# Replacements in a nanobody against a DUF2147 protein

The target is a DUF2147 domain-containing protein from Bacteroidota: MKKIALTLLMAAMCSFYVTAQSSITGIWNTEDDNTDIEIYQDNDVLMGKVHSSDNEKVKLGSLILKDLKESDEVYKGKIYATKRKEWYDVEITPKGDKLDLKIDAGLVSKSLTWNKVNK

The starting nanobody, numbered sequentially along its chain: DVQLVESGGGLVQPGGSLRLSCAASGRTISDDDMGWFRQAPGKAREFVVAIVKLPGTDDAVSLEGRFTISRDNAKNTVYLQINSLRPEDTAVYYCASRVPRPLLDVLDPSSYDYWGQGTLVTVSS

Predicted structure:
Amino acid sequence: MKKIALTLLMAAMCSFYVTAQSSITGIWNTEDDNTDIEIYQDNDVLMGKVHSSDNEKVKLGSLILKDLKESDEVYKGKIYATKRKEWYDVEITPKGDKLDLKIDAGLVSKSLTWNKVNK
Amino acid sequence: DVQLVESGGGLVQPGGSLRLSCAASGRTISDDDMGWFRQAPGKAREFVVAIVKLPGTDDAVSLEGRFTISRDNAKNTVYLQINSLRPEDTAVYYCASRVPRPLLDVLDPSSYDYWGQGTLVTVSS
Repeated sequence: MKKIALTLLMAAMCSFYVTAQSSITGIWNTEDDNTDIEIYQDNDVLMGKVHSSDNEKVKLGSLILKDLKESDEVYKGKIYATKRKEWYDVEITPKGDKLDLKIDAGLVSKSLTWNKVNK
Repeated sequence: DVQLVESGGGLVQPGGSLRLSCAASGRTISDDDMGWFRQAPGKAREFVVAIVKLPGTDDAVSLEGRFTISRDNAKNTVYLQINSLRPEDTAVYYCASRVPRPLLDVLDPSSYDYWGQGTLVTVSS
């Protein structure tokens, strides 16, 4: 009885958690070294970590996006520039199977597009 | 030893164009911040343009559109394209490199680790 009830409760909790995902959660390809980033929910913010990469020096699970919060269907937070060892402001706009990213590095701002990985 | 060697300087007429090269050796510059600076007679060395690496492709930091920078990683070389040359562009042009660090001081010559010996550009009057 207790073992069966605990198993059903854990399965129910996992189901509810999965159905609460935002529009930008999932796996996204950056094209930089064929690196895929997983965007996931962490409490009331979204985070992003390295899911896979063709670059052997890239550490899987490394945090690349942090503290993303939605306002009017745009997500604002921070992106990590690994080569610079520095976090920059980022704005992410979902466009169907693409994400448009705008990075604010002060003297320069940069626009990128990431593509959804459907697996 | 790290060495930066500029080339392509010379005498040009106003309104002309010139392409300077900066070949690097002793270090791979593909991830470096690369800058072009210039020094006219009797003046301080001043920032012209830089190329920096952000997520994705390279990005230029430029104060005006006559100056364009590019990087060829296969040749370990950066280029400066100068268009619509004016007599006030007469200067010694220096290539510089630095390891990536916060972008706030990319305009500051003292933030750069390696320097070339310079190439003279003279724009006739």

All structures and outcomes here come from computation, and none from measurement.

## Asp33Thr

The predicted effect of Asp33Thr on binding is negative. In the starting design, Asp33 of CDR1 makes a salt bridge with Arg84, on a target helix. Threonine is neutral and cannot replace that charge pairing, which probably explains why the mutant has no reliable modelled pose.

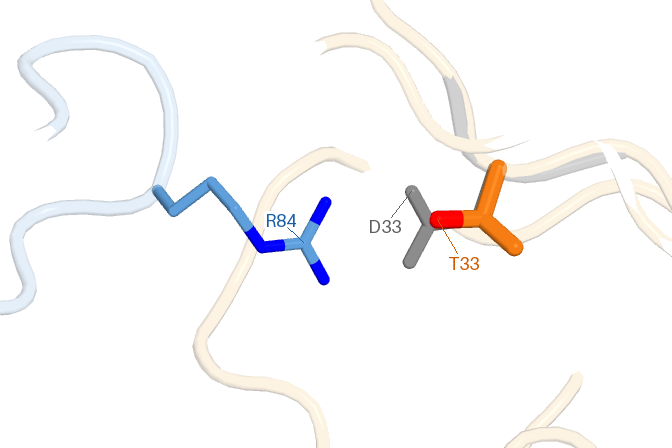
Asp33Thr overlaid on the earlier pose near target Arg84, with the old side chain gray, the new one orange and target residues blue. Each close-up shows one of several predicted models, with close polar atoms joined by dashes; the text goes by what most predictions agree on, which may be fewer bonds.

## Asp59Gly/Arg101Leu

Asp59Gly/Arg101Leu seems to hurt predicted binding. In the incumbent, Asp59 of CDR2 lies against target Lys110 and forms a salt bridge with it, while Arg101 of CDR3 makes a backbone hydrogen bond to target Arg84. The mutant gives up both charged side chains and finds no convincing placement. Either replacement could be responsible.

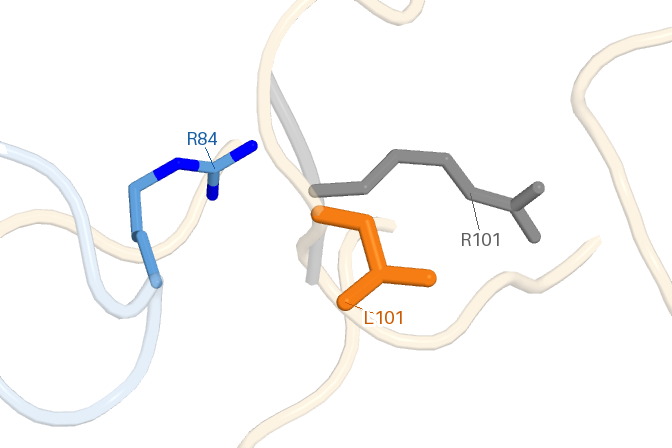
Arg101Leu overlaid on the earlier pose beside target Arg84.

## Val99Leu

Val99Leu appears inconsequential for predicted binding. Neither valine nor leucine at this CDR3 position keeps a steady contact with the target, so the extra carbon presumably has little to act on. The starting design remains the incumbent.

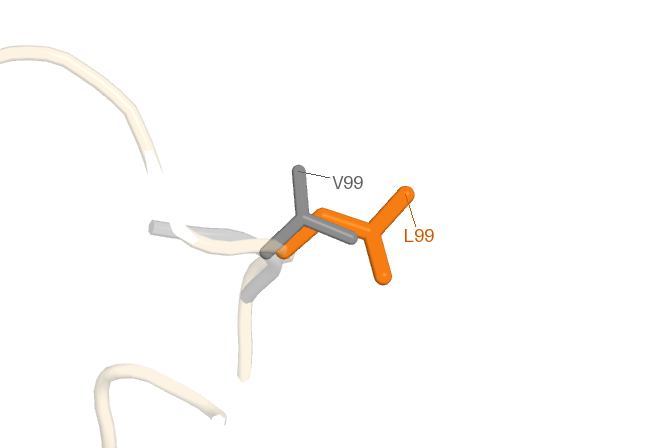
Val99Leu, with no target residue close enough to draw.

## Pro102Tyr

Taken on its own, Pro102Tyr appears to favor binding in the model. Pro102 of CDR3 rests against Glu86 on a target strand, whereas Tyr102 makes a backbone hydrogen bond to it. The binder's Leu103 also gains contact with target Ala105, and its Leu104 with target Leu107. Releasing proline's constraint may let the loop settle better. This mutant becomes the incumbent.

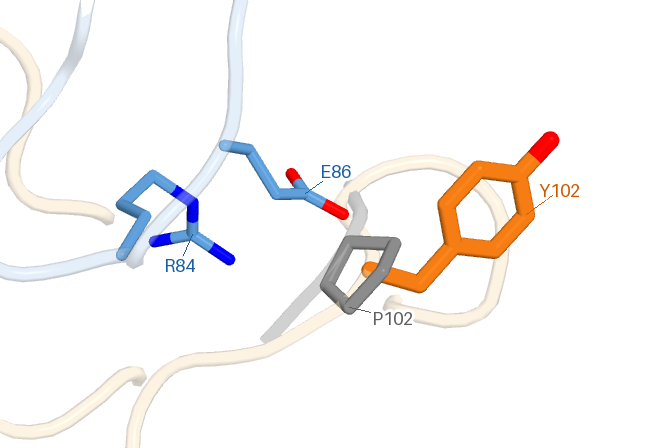
Pro102Tyr with target Arg84 and Glu86.

## Leu103Asn

Versus the incumbent, Leu103Asn is predicted to bind far worse. The binder's Leu103 nestles against target Arg84 and Ala105, and with asparagine no dependable pose emerges. I read this as a need for nonpolar surface, which a shorter, polar amide supplies poorly.

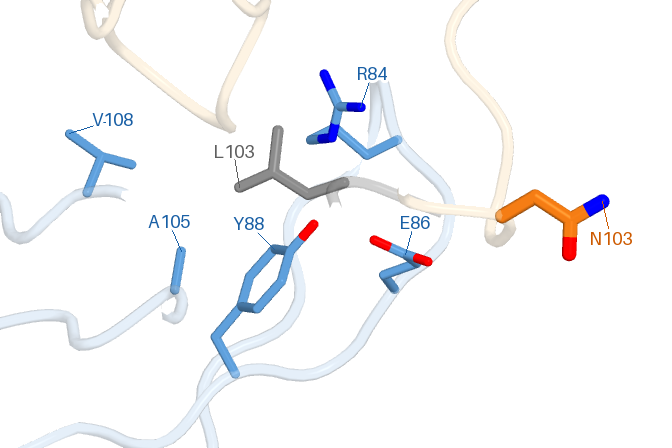
Leu103Asn overlaid on the earlier pose among target Arg84, Glu86, Tyr88, Ala105 and Val108.

## Pro100Leu

With Pro100Leu, the modelled interaction is severely undermined. Pro100 of CDR3 leans on target Arg84, and the mutant cannot be placed with any certainty. Leucine is also nonpolar, so what it lacks is probably proline's compact shape or its restraint on the backbone.

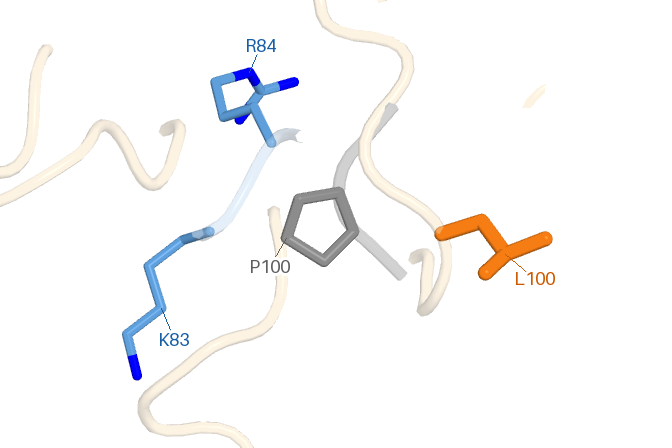
Pro100Leu overlaid on the earlier pose near target Lys83 and Arg84.

## Leu104Asp

The computed effect of Leu104Asp on binding is strongly negative. Leu104 of CDR3 meets Leu107 in a target loop, a simple hydrophobic pairing. A carboxylate there would likely lose water without gaining a partner, and the mutant has no well-defined binding position.

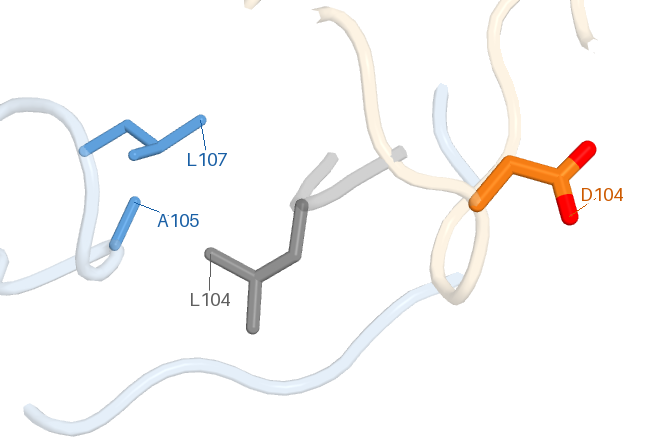
Leu104Asp overlaid on the earlier pose near target Ala105 and Leu107.

## Val52Gly

Val52Gly seems to hurt predicted binding badly. Val52 of CDR2 only grazes target Arg84, yet the glycine mutant yields no trustworthy pose. That contact hardly explains so large a loss; valine may instead support the nanobody's own loops.

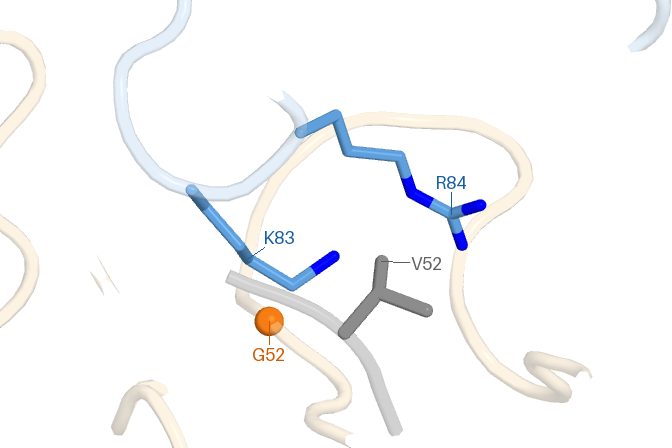
Val52Gly with target Lys83 and Arg84.

## Asp59Tyr/Leu104Ile

Asp59Tyr/Leu104Ile appears highly detrimental to predicted binding, and the placement of the complex becomes uncertain. Tyrosine cannot keep Asp59's salt bridge with target Lys110, and isoleucine changes the shape of the side chain facing target Leu107. The lost charge is a plausible cause, but the two replacements are not separated.

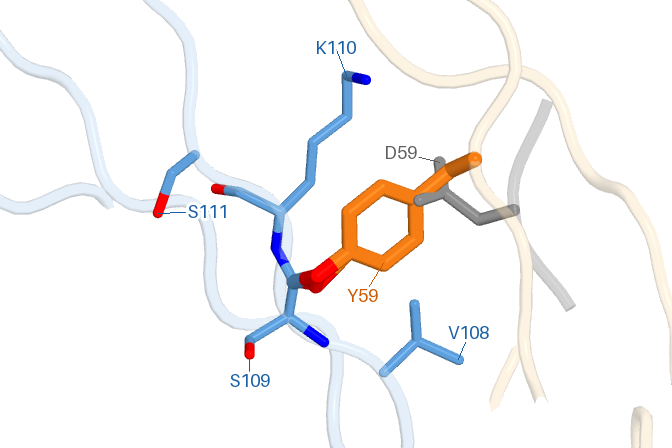
Asp59Tyr beside target Val108, Ser109, Lys110 and Ser111.

## Pro100Asp

Taken on its own, Pro100Asp appears to strongly disfavor binding in the model. An acid might look like a good partner for target Arg84, which Pro100 touches, but no credible pose results. With both leucine and aspartate faring so poorly, proline's geometry seems to be what counts.

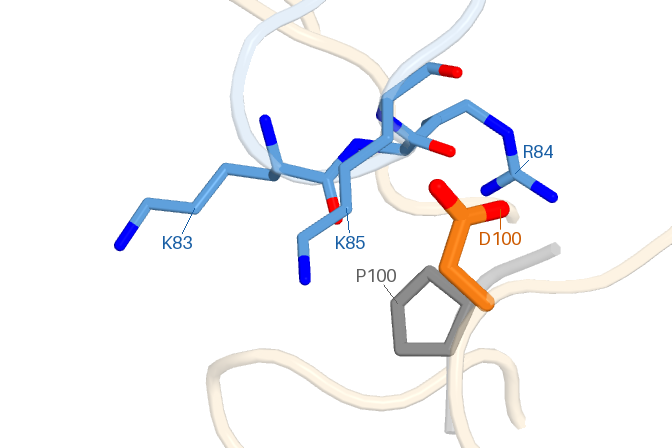
Pro100Asp overlaid on the earlier pose near target Lys83, Arg84 and Lys85.

## Arg101His

Versus the incumbent, Arg101His is expected to bind far worse, with no settled pose. Arg101 contacts target Arg84 through a backbone hydrogen bond, which histidine could in principle keep, so the contacts leave this loss unexplained.

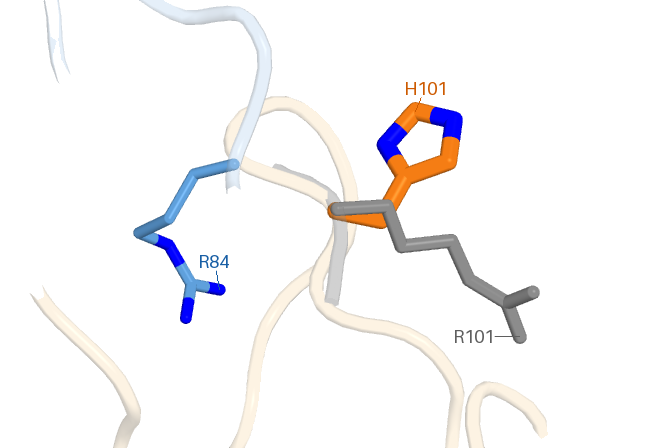
Arg101His overlaid on the earlier pose beside target Arg84.

## Arg101Tyr

Arg101Tyr greatly undermines the predicted interaction. The pose is again unreliable, so the hydrogen bond to target Arg84 cannot be followed. Histidine, tyrosine and, in a double mutant, leucine all fare worse than arginine. Its long, charged side chain may help organize CDR3.

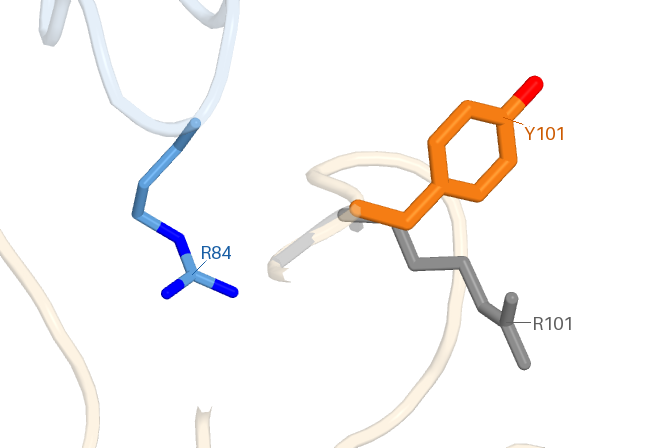
Arg101Tyr overlaid on the earlier pose beside target Arg84.

## Arg98Lys/Tyr102Ala

The predicted effect of Arg98Lys/Tyr102Ala on binding is positive. Lys98 of CDR3, like the arginine before it, puts a positive charge near target Arg84. Ala102 gives up the hydrogen bond to target Glu86 and only brushes Arg84 and Glu86. Elsewhere, the binder's Lys53 gains a backbone hydrogen bond to target Arg84, and its Leu103 reaches target Leu107.

The gain may come from this reseating, though neither replacement can be credited alone. The tyrosine ring is evidently dispensable in this combination. Both replacements carry forward.

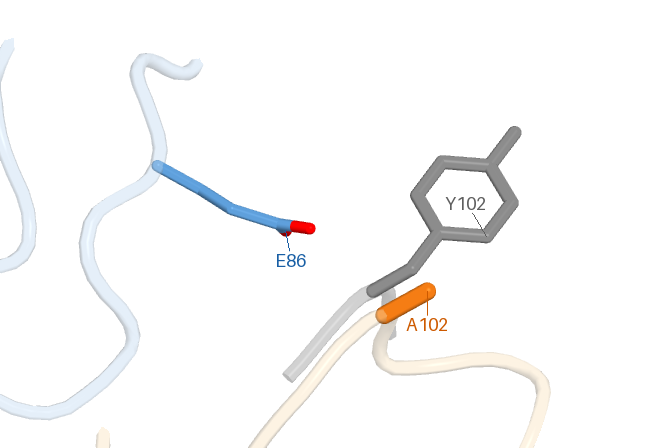
Tyr102Ala with target Glu86.

## Pro55Phe

Pro55Phe seems to help predicted binding greatly. Pro55 of CDR2 touches target Ala81 and Ile103 and makes a backbone hydrogen bond to Lys110. Phe55 loses that bond but keeps the nonpolar contacts, extending them to target Ile79, Tyr80, Tyr88, Lys110 and Leu112. The aromatic ring apparently fills a largely hydrophobic site on the strands that proline only partly occupies.

The binder's Leu54 and Thr57 gain hydrogen bonds to target Lys110, and its Leu103 gains a backbone hydrogen bond to target Glu86. In exchange, Leu54 loses contact with target Ala105 and Val108, and the binder's Asp31 no longer nestles against target Lys83. This mutant becomes the incumbent.

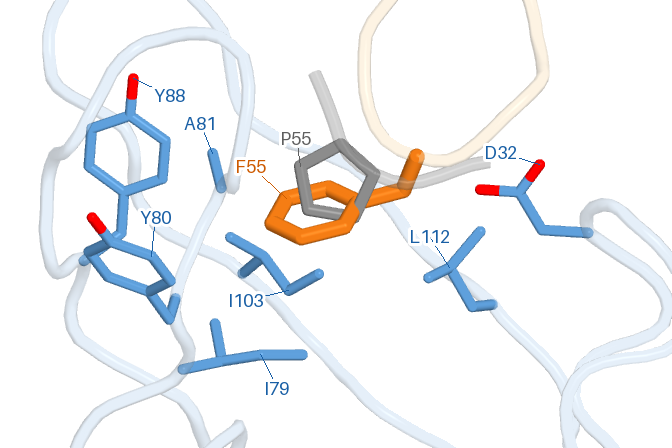
Pro55Phe among target Asp32, Ile79, Tyr80, Ala81, Tyr88, Ile103 and Leu112.

## Asp59Glu

Asp59Glu appears inconsequential for predicted binding. Glutamate keeps the salt bridge with target Lys110. It loses aspartate's contact with target Val108, which the binder's framework Val61 picks up. Either acid seems adequate, and the incumbent keeps Asp59.

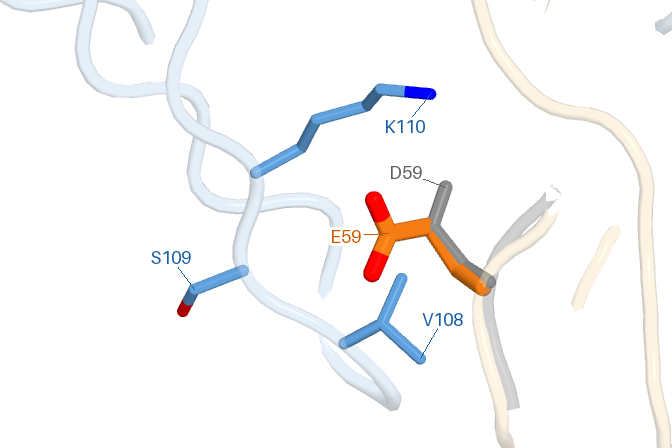
Asp59Glu beside target Val108, Ser109 and Lys110.

## The final design

The best design overall carries Pro55Phe/Arg98Lys/Pro102Ala. It is predicted to bind far better than the start, with a confidently modelled interface.

Its sequence is: DVQLVESGGGLVQPGGSLRLSCAASGRTISDDDMGWFRQAPGKAREFVVAIVKLFGTDDAVSLEGRFTISRDNAKNTVYLQINSLRPEDTAVYYCASKVPRALLDVLDPSSYDYWGQGTLVTVSS

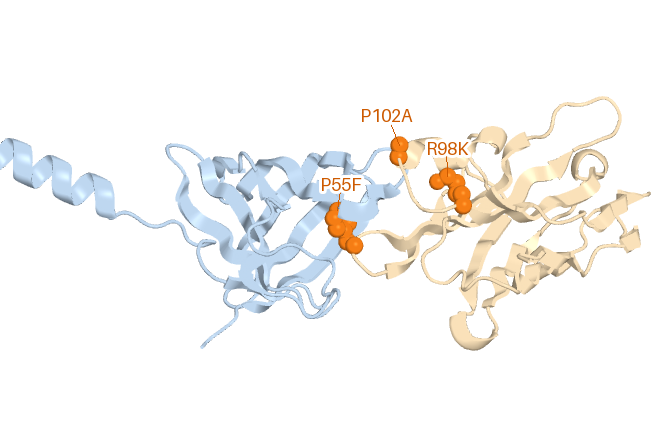
The final complex, with the target pale blue, the binder pale orange and side chains that differ from the start as orange spheres.

## What this target wants from a binder

The predictions favor hydrophobic contact at two sites. Phenylalanine at binder position 55 covers the target's strand surface around Ile79, Ala81, Tyr88, Ile103 and Leu112. In CDR3, the binder's Leu103, Leu104 and Leu107 gather around target Leu107, with Leu103 also reaching target Arg84 and Ala105. Avoid polar or charged side chains at binder positions 103 and 104.

They also favor acids opposite the target's basic residues: binder Asp33 for Arg84, and Asp or Glu at 59 for Lys110. Binder Asp31 pairs with target Lys83, though it is never varied. Backbone hydrogen bonds from the binder's Lys53 and Arg101 to target Arg84, and from its Leu54 and Thr57 to target Lys110, add to these anchors.

Finally, the predictions favor keeping the binder's Val52, Pro100 and Arg101, whose side chains seem to matter more than their contacts suggest. Position 99 accepts valine or leucine, and position 102 does well without proline, as tyrosine or as alanine paired with Lys98.